Designing a nanobody against a Conexibacter woesei anti-sigma-factor antagonist

A valine at the end of a helix, offering both its side chain and its backbone to a partner, marked the site on our target, the anti-sigma-factor antagonist from Conexibacter woesei. All structures and binding effects described here were computed, not measured.

The target sequence: MRADHGYHLFSADVRLGTGGHVVTLAGELDLAGVTALDTCIARLSPRADELVLDFGELRFIDANGLHAIASAAGRVAAGGGSLTISSPRPACRRLLDLVGFDRIVAVRP

The starting nanobody, numbered sequentially rather than by an antibody scheme: QVQLQESGGGLVQAGGSLRLSCAASGTIFSINPMGWYRQAPGKERELVASILPDGFANYADSVKGRFTISRDNAKNTVYLQMNSLKPEDTAVYYCAVIVLSRGDADDVREYWGQGTQVTVSS

The two are predicted to dock like this:
Amino acid sequence: MRADHGYHLFSADVRLGTGGHVVTLAGELDLAGVTALDTCIARLSPRADELVLDFGELRFIDANGLHAIASAAGRVAAGGGSLTISSPRPACRRLLDLVGFDRIVAVRP
Amino acid sequence: QVQLQESGGGLVQAGGSLRLSCAASGTIFSINPMGWYRQAPGKERELVASILPDGFANYADSVKGRFTISRDNAKNTVYLQMNSLKPEDTAVYYCAVIVLSRGDADDVREYWGQGTQVTVSS
């Protein structure tokens, strides 16, 4: 599989925020990006009480991406932390609203 | 053209059970999220349960432990098993499929059924 990963390459870039780590997600989050996301969150979650996934540059997410985030949120919560989504673009926000994703992972502007 | 048809609604006494079905045609359910939603008179439509293609399910707090969503991707069908029904569950129940498109369209495509009435009497 080559074409999907190459035109809106998924990336997860870590920065420190006021209350903990912020991970800026960019590109398209599908099955090809799930391992990178999981690895990033697994490395950060032991060190942070709060982990924010900034969706501002995320152009697309599919069901594989949603499940990966839901699973990661559960693991972070089991370790005593929290996972929050911030700044989803309009199409992604609508998807999150329609599936009720805010009942699993906190979502903010 | 995606078409959704709900069935299984009706009148039931409090404490009873119903099983809703939603059959779809015109798209592949196996890659798209689906959900059950309800709207009572004078209220906004609310999510009851959603389910991802792999079976990961999400529920409204008001129905957790009483309702179960499931899907049979081979039959393009989603189900809602409703147990321990209460009068406040009375509503029109809608199923929906949310079709994900890669092309960076600014909209998610939603397809809705026409609804099935569930009435729970005390």

That valine, Val99, lay against the binder's Pro33 and Ser50. CDR2 covered the target's Ala63, Leu66, His67, Ala70 and Ile104. CDR3 met the target's Phe60, Leu95 and Leu98, and its Arg102 formed salt bridges with the target's Glu28 and Asp30.

In the first round, the predicted effect of changing aspartate 54 to serine on binding was positive. This CDR2 aspartate had packed against the target's His67 and hydrogen-bonded to it. Serine only grazed the histidine here, although later models showed both interactions. The contacts did not explain the gain, but shedding a charge may have made the position easier to bury. This design became the current lead.

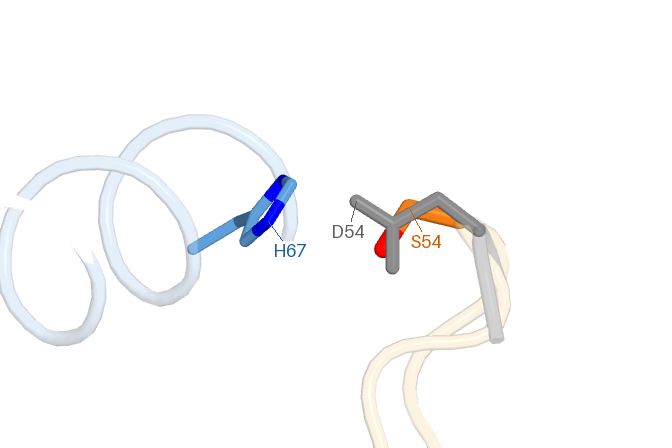
Aspartate 54 to serine beside the target's His67, with the old side chain gray, the new one orange and the target blue. Throughout, dashed lines are the polar contacts of just the one model drawn; some don't hold up in repeat predictions, and the text doesn't count them.

With isoleucine 31 to histidine and serine 50 to arginine together, predicted binding worsened sharply. Ile31 in CDR1 had only brushed the target's Ala63, while Ser50 in CDR2 had rested on the target's Val99 and hydrogen-bonded to its backbone. The variant could not be placed reliably, and neither substitution could be blamed alone. Both were dropped.

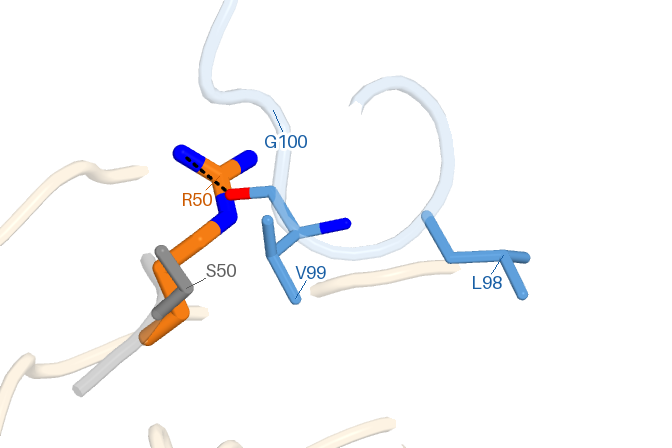
Serine 50 to arginine, with the target's Leu98, Val99 and Gly100.

As far as binding the target went, leucine 100 to isoleucine with alanine 105 to aspartate, both in CDR3, was predicted to be beneficial. Ile100 kept the leucine's contacts with the target's Asp62 and Leu95 and added Phe60, whereas position 105 had no lasting contact before or after. Elsewhere, the binder's Pro33 and Asn58 gained the target's Ala63 and Arg103, respectively, and its Val108 lost Ala91. Better hydrophobic packing at position 100 was a plausible cause, though never isolated. Both substitutions were carried forward.

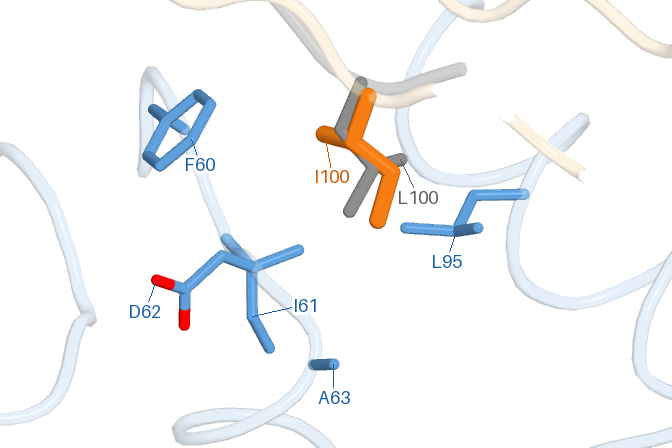
Leucine 100 to isoleucine among the target's Phe60, Ile61, Asp62, Ala63 and Leu95.

For leucine 52 to valine, computed affinity fell far below that of the current lead. The CDR2 leucine had packed against the target's Leu66 and His67, and with valine no dependable pose emerged. The shorter side chain may have failed to reach that helix, and leucine stayed.

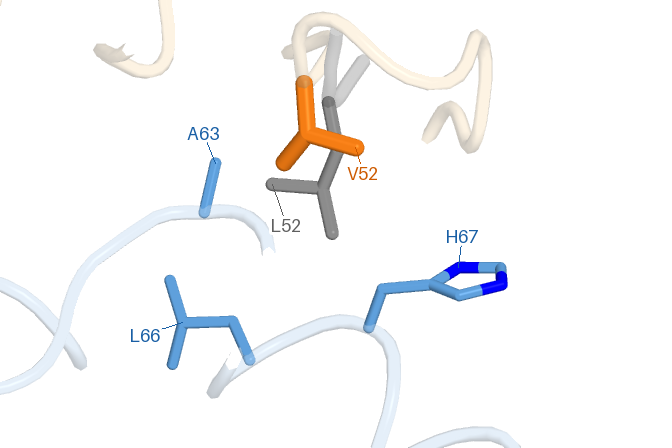
Leucine 52 to valine, with the target's Ala63, Leu66 and His67.

The modelled effect of serine 50 to alanine on binding was neutral. Alanine still sat against the target's Val99 but could not make the hydroxyl's hydrogen bond, and the binder's Asn58 lost its packing with the target's Arg103. The bond seemed dispensable, perhaps because it only repaid the cost of taking a hydroxyl out of water. As with any tie, the current lead stood.

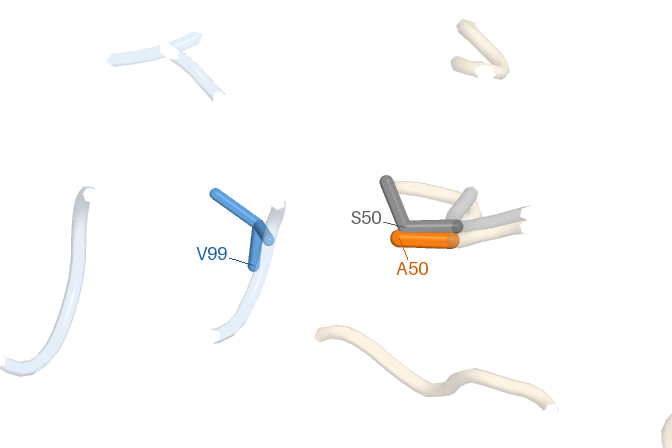
Serine 50 to alanine beside the target's Val99.

With serine 54 to glycine, binding was predicted to worsen greatly. In the current lead, serine hydrogen-bonded to the target's His67 and packed against it, while glycine hardly reached it. Losing those interactions, and possibly loosening the CDR2 turn, could account for the drop. Serine was retained.

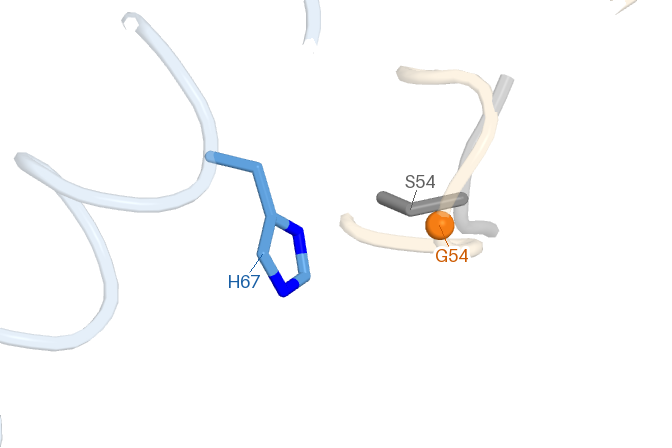
Serine 54 to glycine next to the target's His67.

For modelled binding, isoleucine 98 to threonine with serine 101 to glutamine was strongly detrimental. Ile98 in CDR3 had packed against the target's Leu98, but threonine merely skimmed Leu95, Leu98 and Val99. Position 101 brushed the target's Phe60 either way, and the binder's Asn58 lost its hydrogen bond to the target's Gly100 backbone. A smaller, polar residue facing a hydrophobic patch was the likelier culprit, but the two were only tested together, and both were discarded.

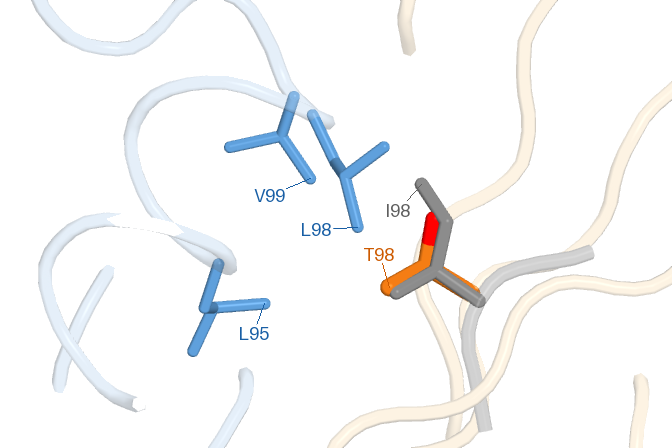
Isoleucine 98 to threonine facing the target's Leu95, Leu98 and Val99.

With isoleucine 31 to leucine, expected affinity did not depart from that of the current lead. Either isomer made only glancing contact with the target's Ala63, so moving the branch point probably mattered little. Isoleucine remained.

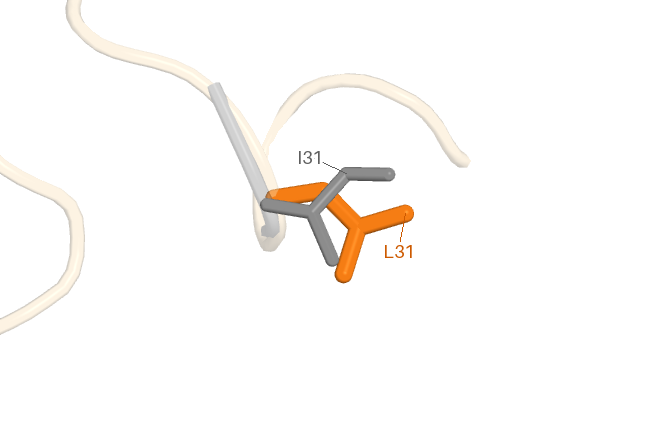
Isoleucine 31 to leucine, with no target residue near enough to draw.

The computed effect of aspartate 104 to tyrosine on binding was neutral. Neither residue at this CDR3 position engaged the target consistently, so the aromatic ring apparently found nothing to settle on. It was not adopted.

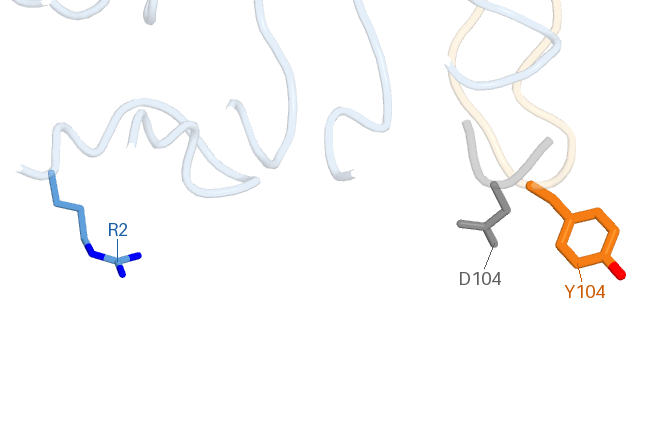
Aspartate 104 to tyrosine, with the target's Arg2.

With asparagine 58 to isoleucine, predicted binding improved. The CDR2 asparagine had hydrogen-bonded to the target's backbone at Val99 and Gly100 and leaned on Arg103 and Ile104. Isoleucine gave up those bonds and packed against Gly100, Phe101, Arg103 and Ile104. Burying nonpolar surface here seemed to be worth more than the amide's polar interactions, and Ile58 joined the current lead.

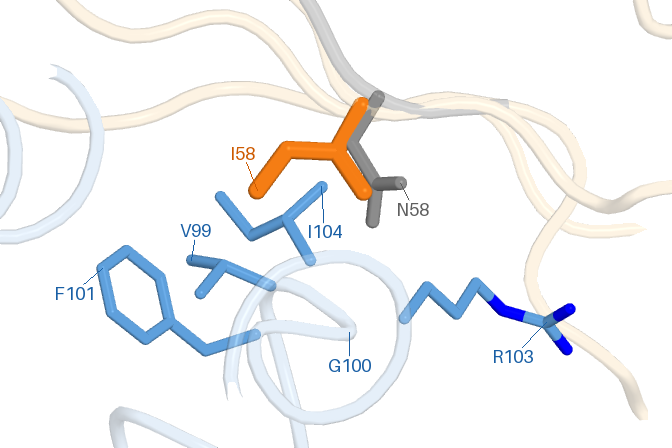
Asparagine 58 to isoleucine among the target's Val99, Gly100, Phe101, Arg103 and Ile104.

As far as modelled binding went, aspartate 107 to glycine was neutral. The CDR3 aspartate had no persistent partner on the target, and glycine only approached the target's Ala91. Little was lost or gained, and the aspartate stayed.

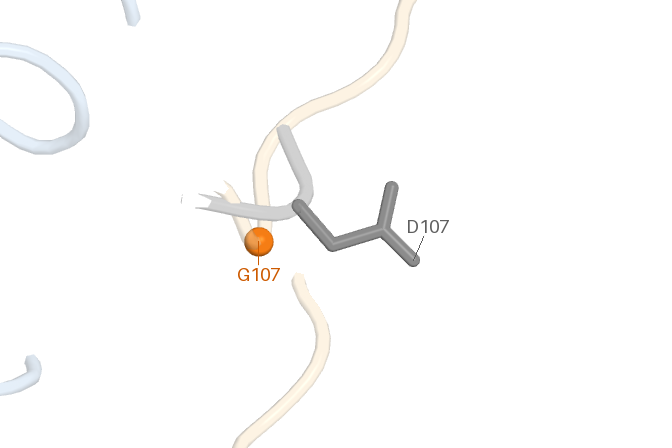
Aspartate 107 to glycine, with no target residue within drawing distance.

For serine 50 to tryptophan, predicted affinity declined steeply from the current lead. Tryptophan still touched the target's Val99, but the hydrogen bond moved from that residue's backbone to Leu98's. The binder's Leu47 and Ile98 gained the target's Val99 and Leu95, respectively, while its Pro33 lost Val99. The rigid indole may have wedged apart a close fit despite the added contacts. It was rejected.

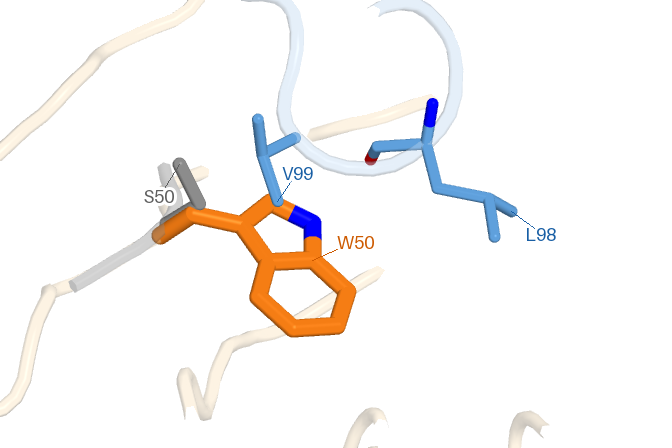
Serine 50 to tryptophan beside the target's Leu98 and Val99.

The joint effect of phenylalanine 56 to tyrosine and serine 101 to valine on predicted binding was neutral. Either ring at position 56 in CDR2 lay against the target's His67, Ala70 and Ile104, and position 101 still only grazed the target's Phe60. The extra hydroxyl appeared to be tolerated, but neither substitution was kept.

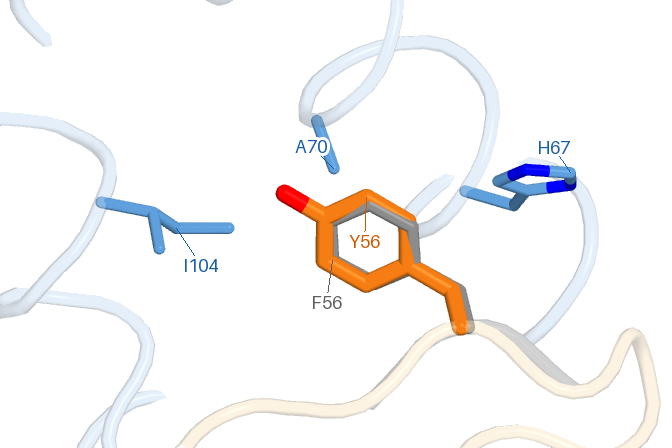
Phenylalanine 56 to tyrosine, with the target's His67, Ala70 and Ile104.

With aspartate 106 to valine, computed binding held. This CDR3 position went from brushing the target's Ala91 to packing against its Phe60, Ala91 and Cys92, with a hydrogen bond between the valine's backbone and that of the target's Arg59. The binder's Asp105 also gained a salt bridge to the target's Arg89. The contacts did not explain why this richer interface brought no gain, and the current lead was unchanged.

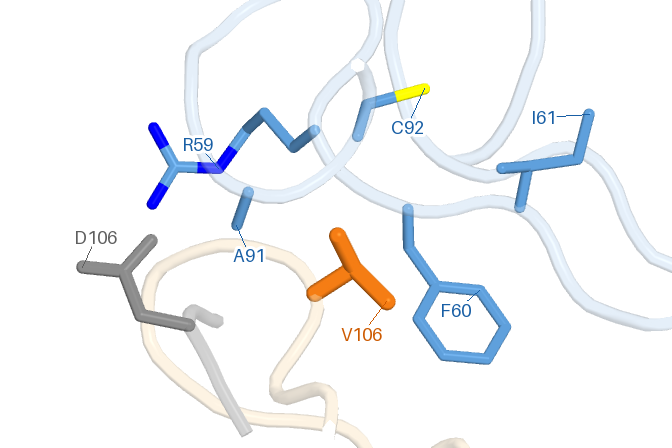
Aspartate 106 to valine, with the old binder laid onto the new pose beside the target's Arg59, Phe60, Ile61, Ala91 and Cys92.

For binding the target, aspartate 105 to valine was predicted to be neutral. Neither side chain held a stable contact. Asp105 stayed, but this tolerance suggested that the earlier paired gain owed more to the binder's Ile100.

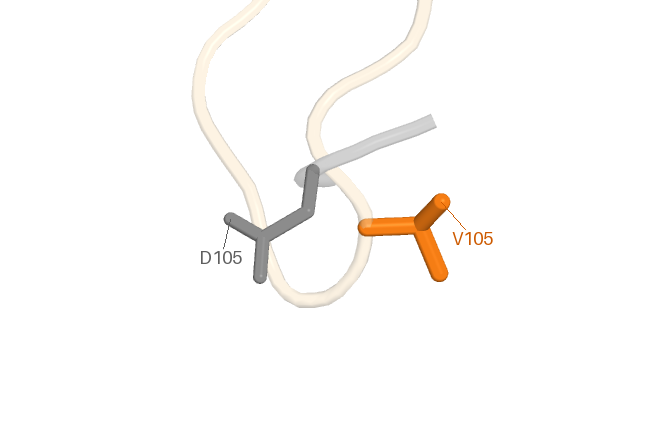
Aspartate 105 to valine, with no target residue close enough to show.

With isoleucine 58 to valine and aspartate 104 to glutamate, modelled affinity stayed level with the current lead. Valine lost the target's Phe101 but retained Gly100, Arg103 and Ile104, and the binder's position 104 remained unengaged. A smaller branched hydrophobe apparently sufficed at 58, though the pair was not taken forward.

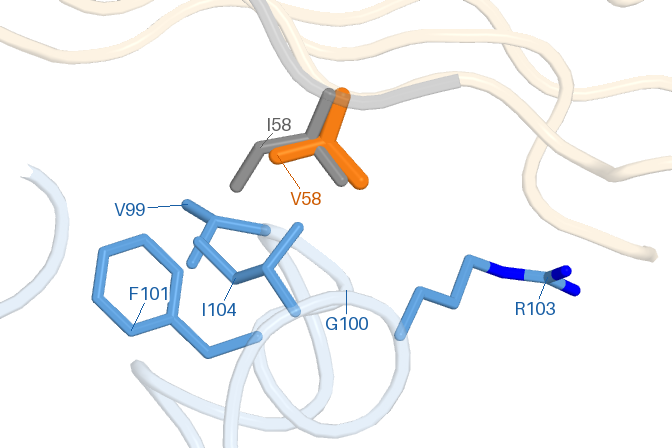
Isoleucine 58 to valine among the target's Val99, Gly100, Phe101, Arg103 and Ile104.

The predicted effect of serine 50 to arginine, now on its own, was negative for binding. Like tryptophan, arginine stayed against the target's Val99 but hydrogen-bonded to the Leu98 backbone instead. The binder's Ile98 gained Val99, and its Pro33 again lost it. Crowding, perhaps with a partly buried charge, was a reasonable reading, and may have contributed to the second round's result. Serine remained.

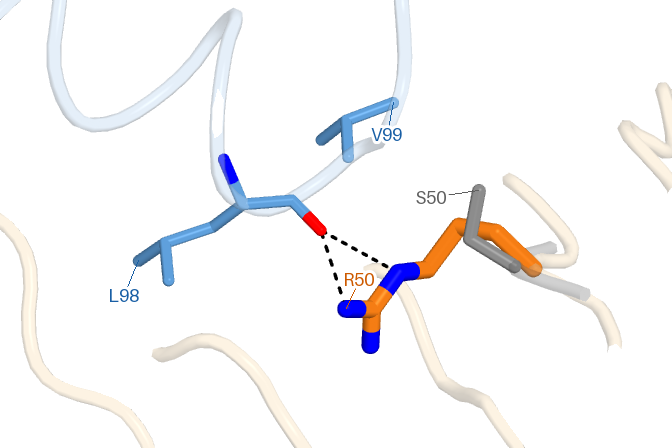
Serine 50 to arginine beside the target's Leu98 and Val99.

With serine 50 to methionine and phenylalanine 56 to leucine, binding was expected to hold. Methionine packed against the target's Val99 without the hydrogen bond, and leucine kept the target's His67 while giving up Ala70 and Ile104. Position 50 could apparently accommodate a longer chain if it was flexible and uncharged, although the two substitutions might have offset each other. Neither was retained.

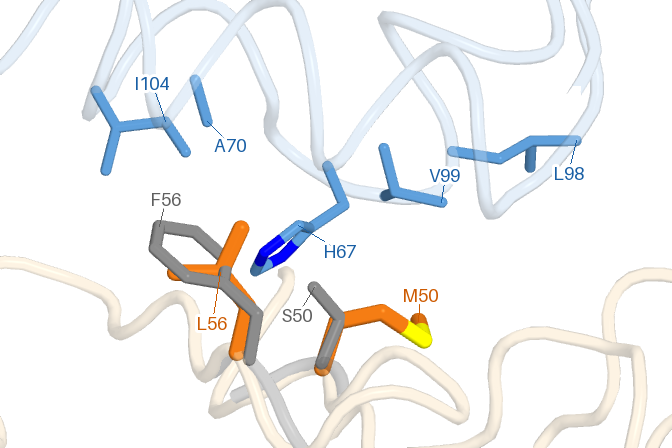
Phenylalanine 56 to leucine and serine 50 to methionine, with the target's His67, Ala70, Leu98, Val99 and Ile104.

As far as computed binding went, leucine 52 to tyrosine with serine 54 to aspartate was severely detrimental. Tyrosine kept the target's Leu66 but traded His67 for Ala63 and Val99, and aspartate hydrogen-bonded to His67 without serine's packing. The binder's Asp105 gained contact with the target's Arg59 and a salt bridge to Arg89, while the binder's Val108 left the target's Leu95. The larger ring may have shifted the fit, but aspartate had already fared worse than serine at 54, so the blame could not be apportioned. The pair was dropped.

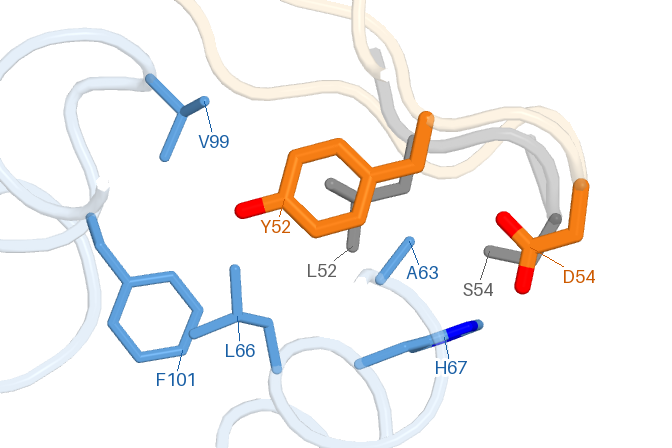
Leucine 52 to tyrosine and serine 54 to aspartate, with the target's Ala63, Leu66, His67, Val99 and Phe101.

The best design overall therefore carried aspartate 54 to serine, asparagine 58 to isoleucine, leucine 100 to isoleucine and alanine 105 to aspartate. It was predicted to bind far better than the starting nanobody, with a confidently modelled interface.

Its sequence: QVQLQESGGGLVQAGGSLRLSCAASGTIFSINPMGWYRQAPGKERELVASILPSGFAIYADSVKGRFTISRDNAKNTVYLQMNSLKPEDTAVYYCAVIVISRGDDDDVREYWGQGTQVTVSS

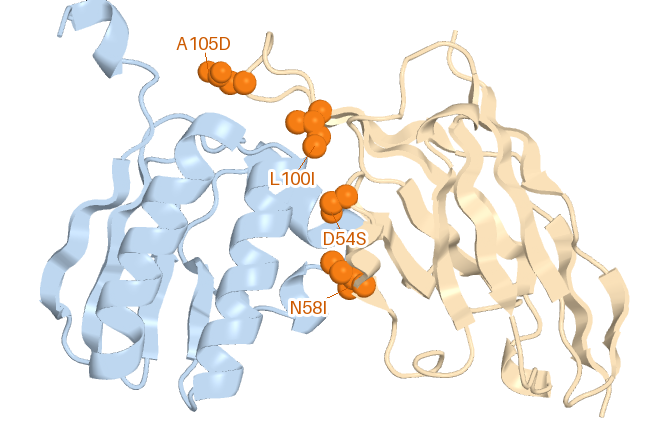
The whole final complex, with the target pale blue, the binder pale orange and the side chains that differ from the start as orange spheres.

The predictions favored a binder that covered the target's hydrophobic surface with closely fitted aliphatic side chains. That meant leucine at binder position 52 against Leu66 and His67, isoleucine or valine at 58 against Gly100, Arg103 and Ile104, and, on the evidence of paired substitutions, isoleucine at 98 against Leu98 and at 100 against Phe60 and Leu95. Beside the target's His67, they preferred a small, neutral hydrogen-bonding residue at 54 and accepted an aromatic ring or leucine at 56. Opposite the target's Val99, position 50 took serine, alanine or, in one pairing, methionine. The binder's Pro33, Tyr37, Pro53, Arg102, Val108 and Glu110 also lined the interface but were never varied.

The predictions argued against tryptophan or arginine at binder position 50, valine at 52 and glycine or aspartate at 54, and less certainly against tyrosine at 52 and threonine at 98. Single substitutions at 31 and from 104 to 107 made little difference. Overall, they favored preserving a snug fit around the target's Val99 and His67 over adding contacts at the rim.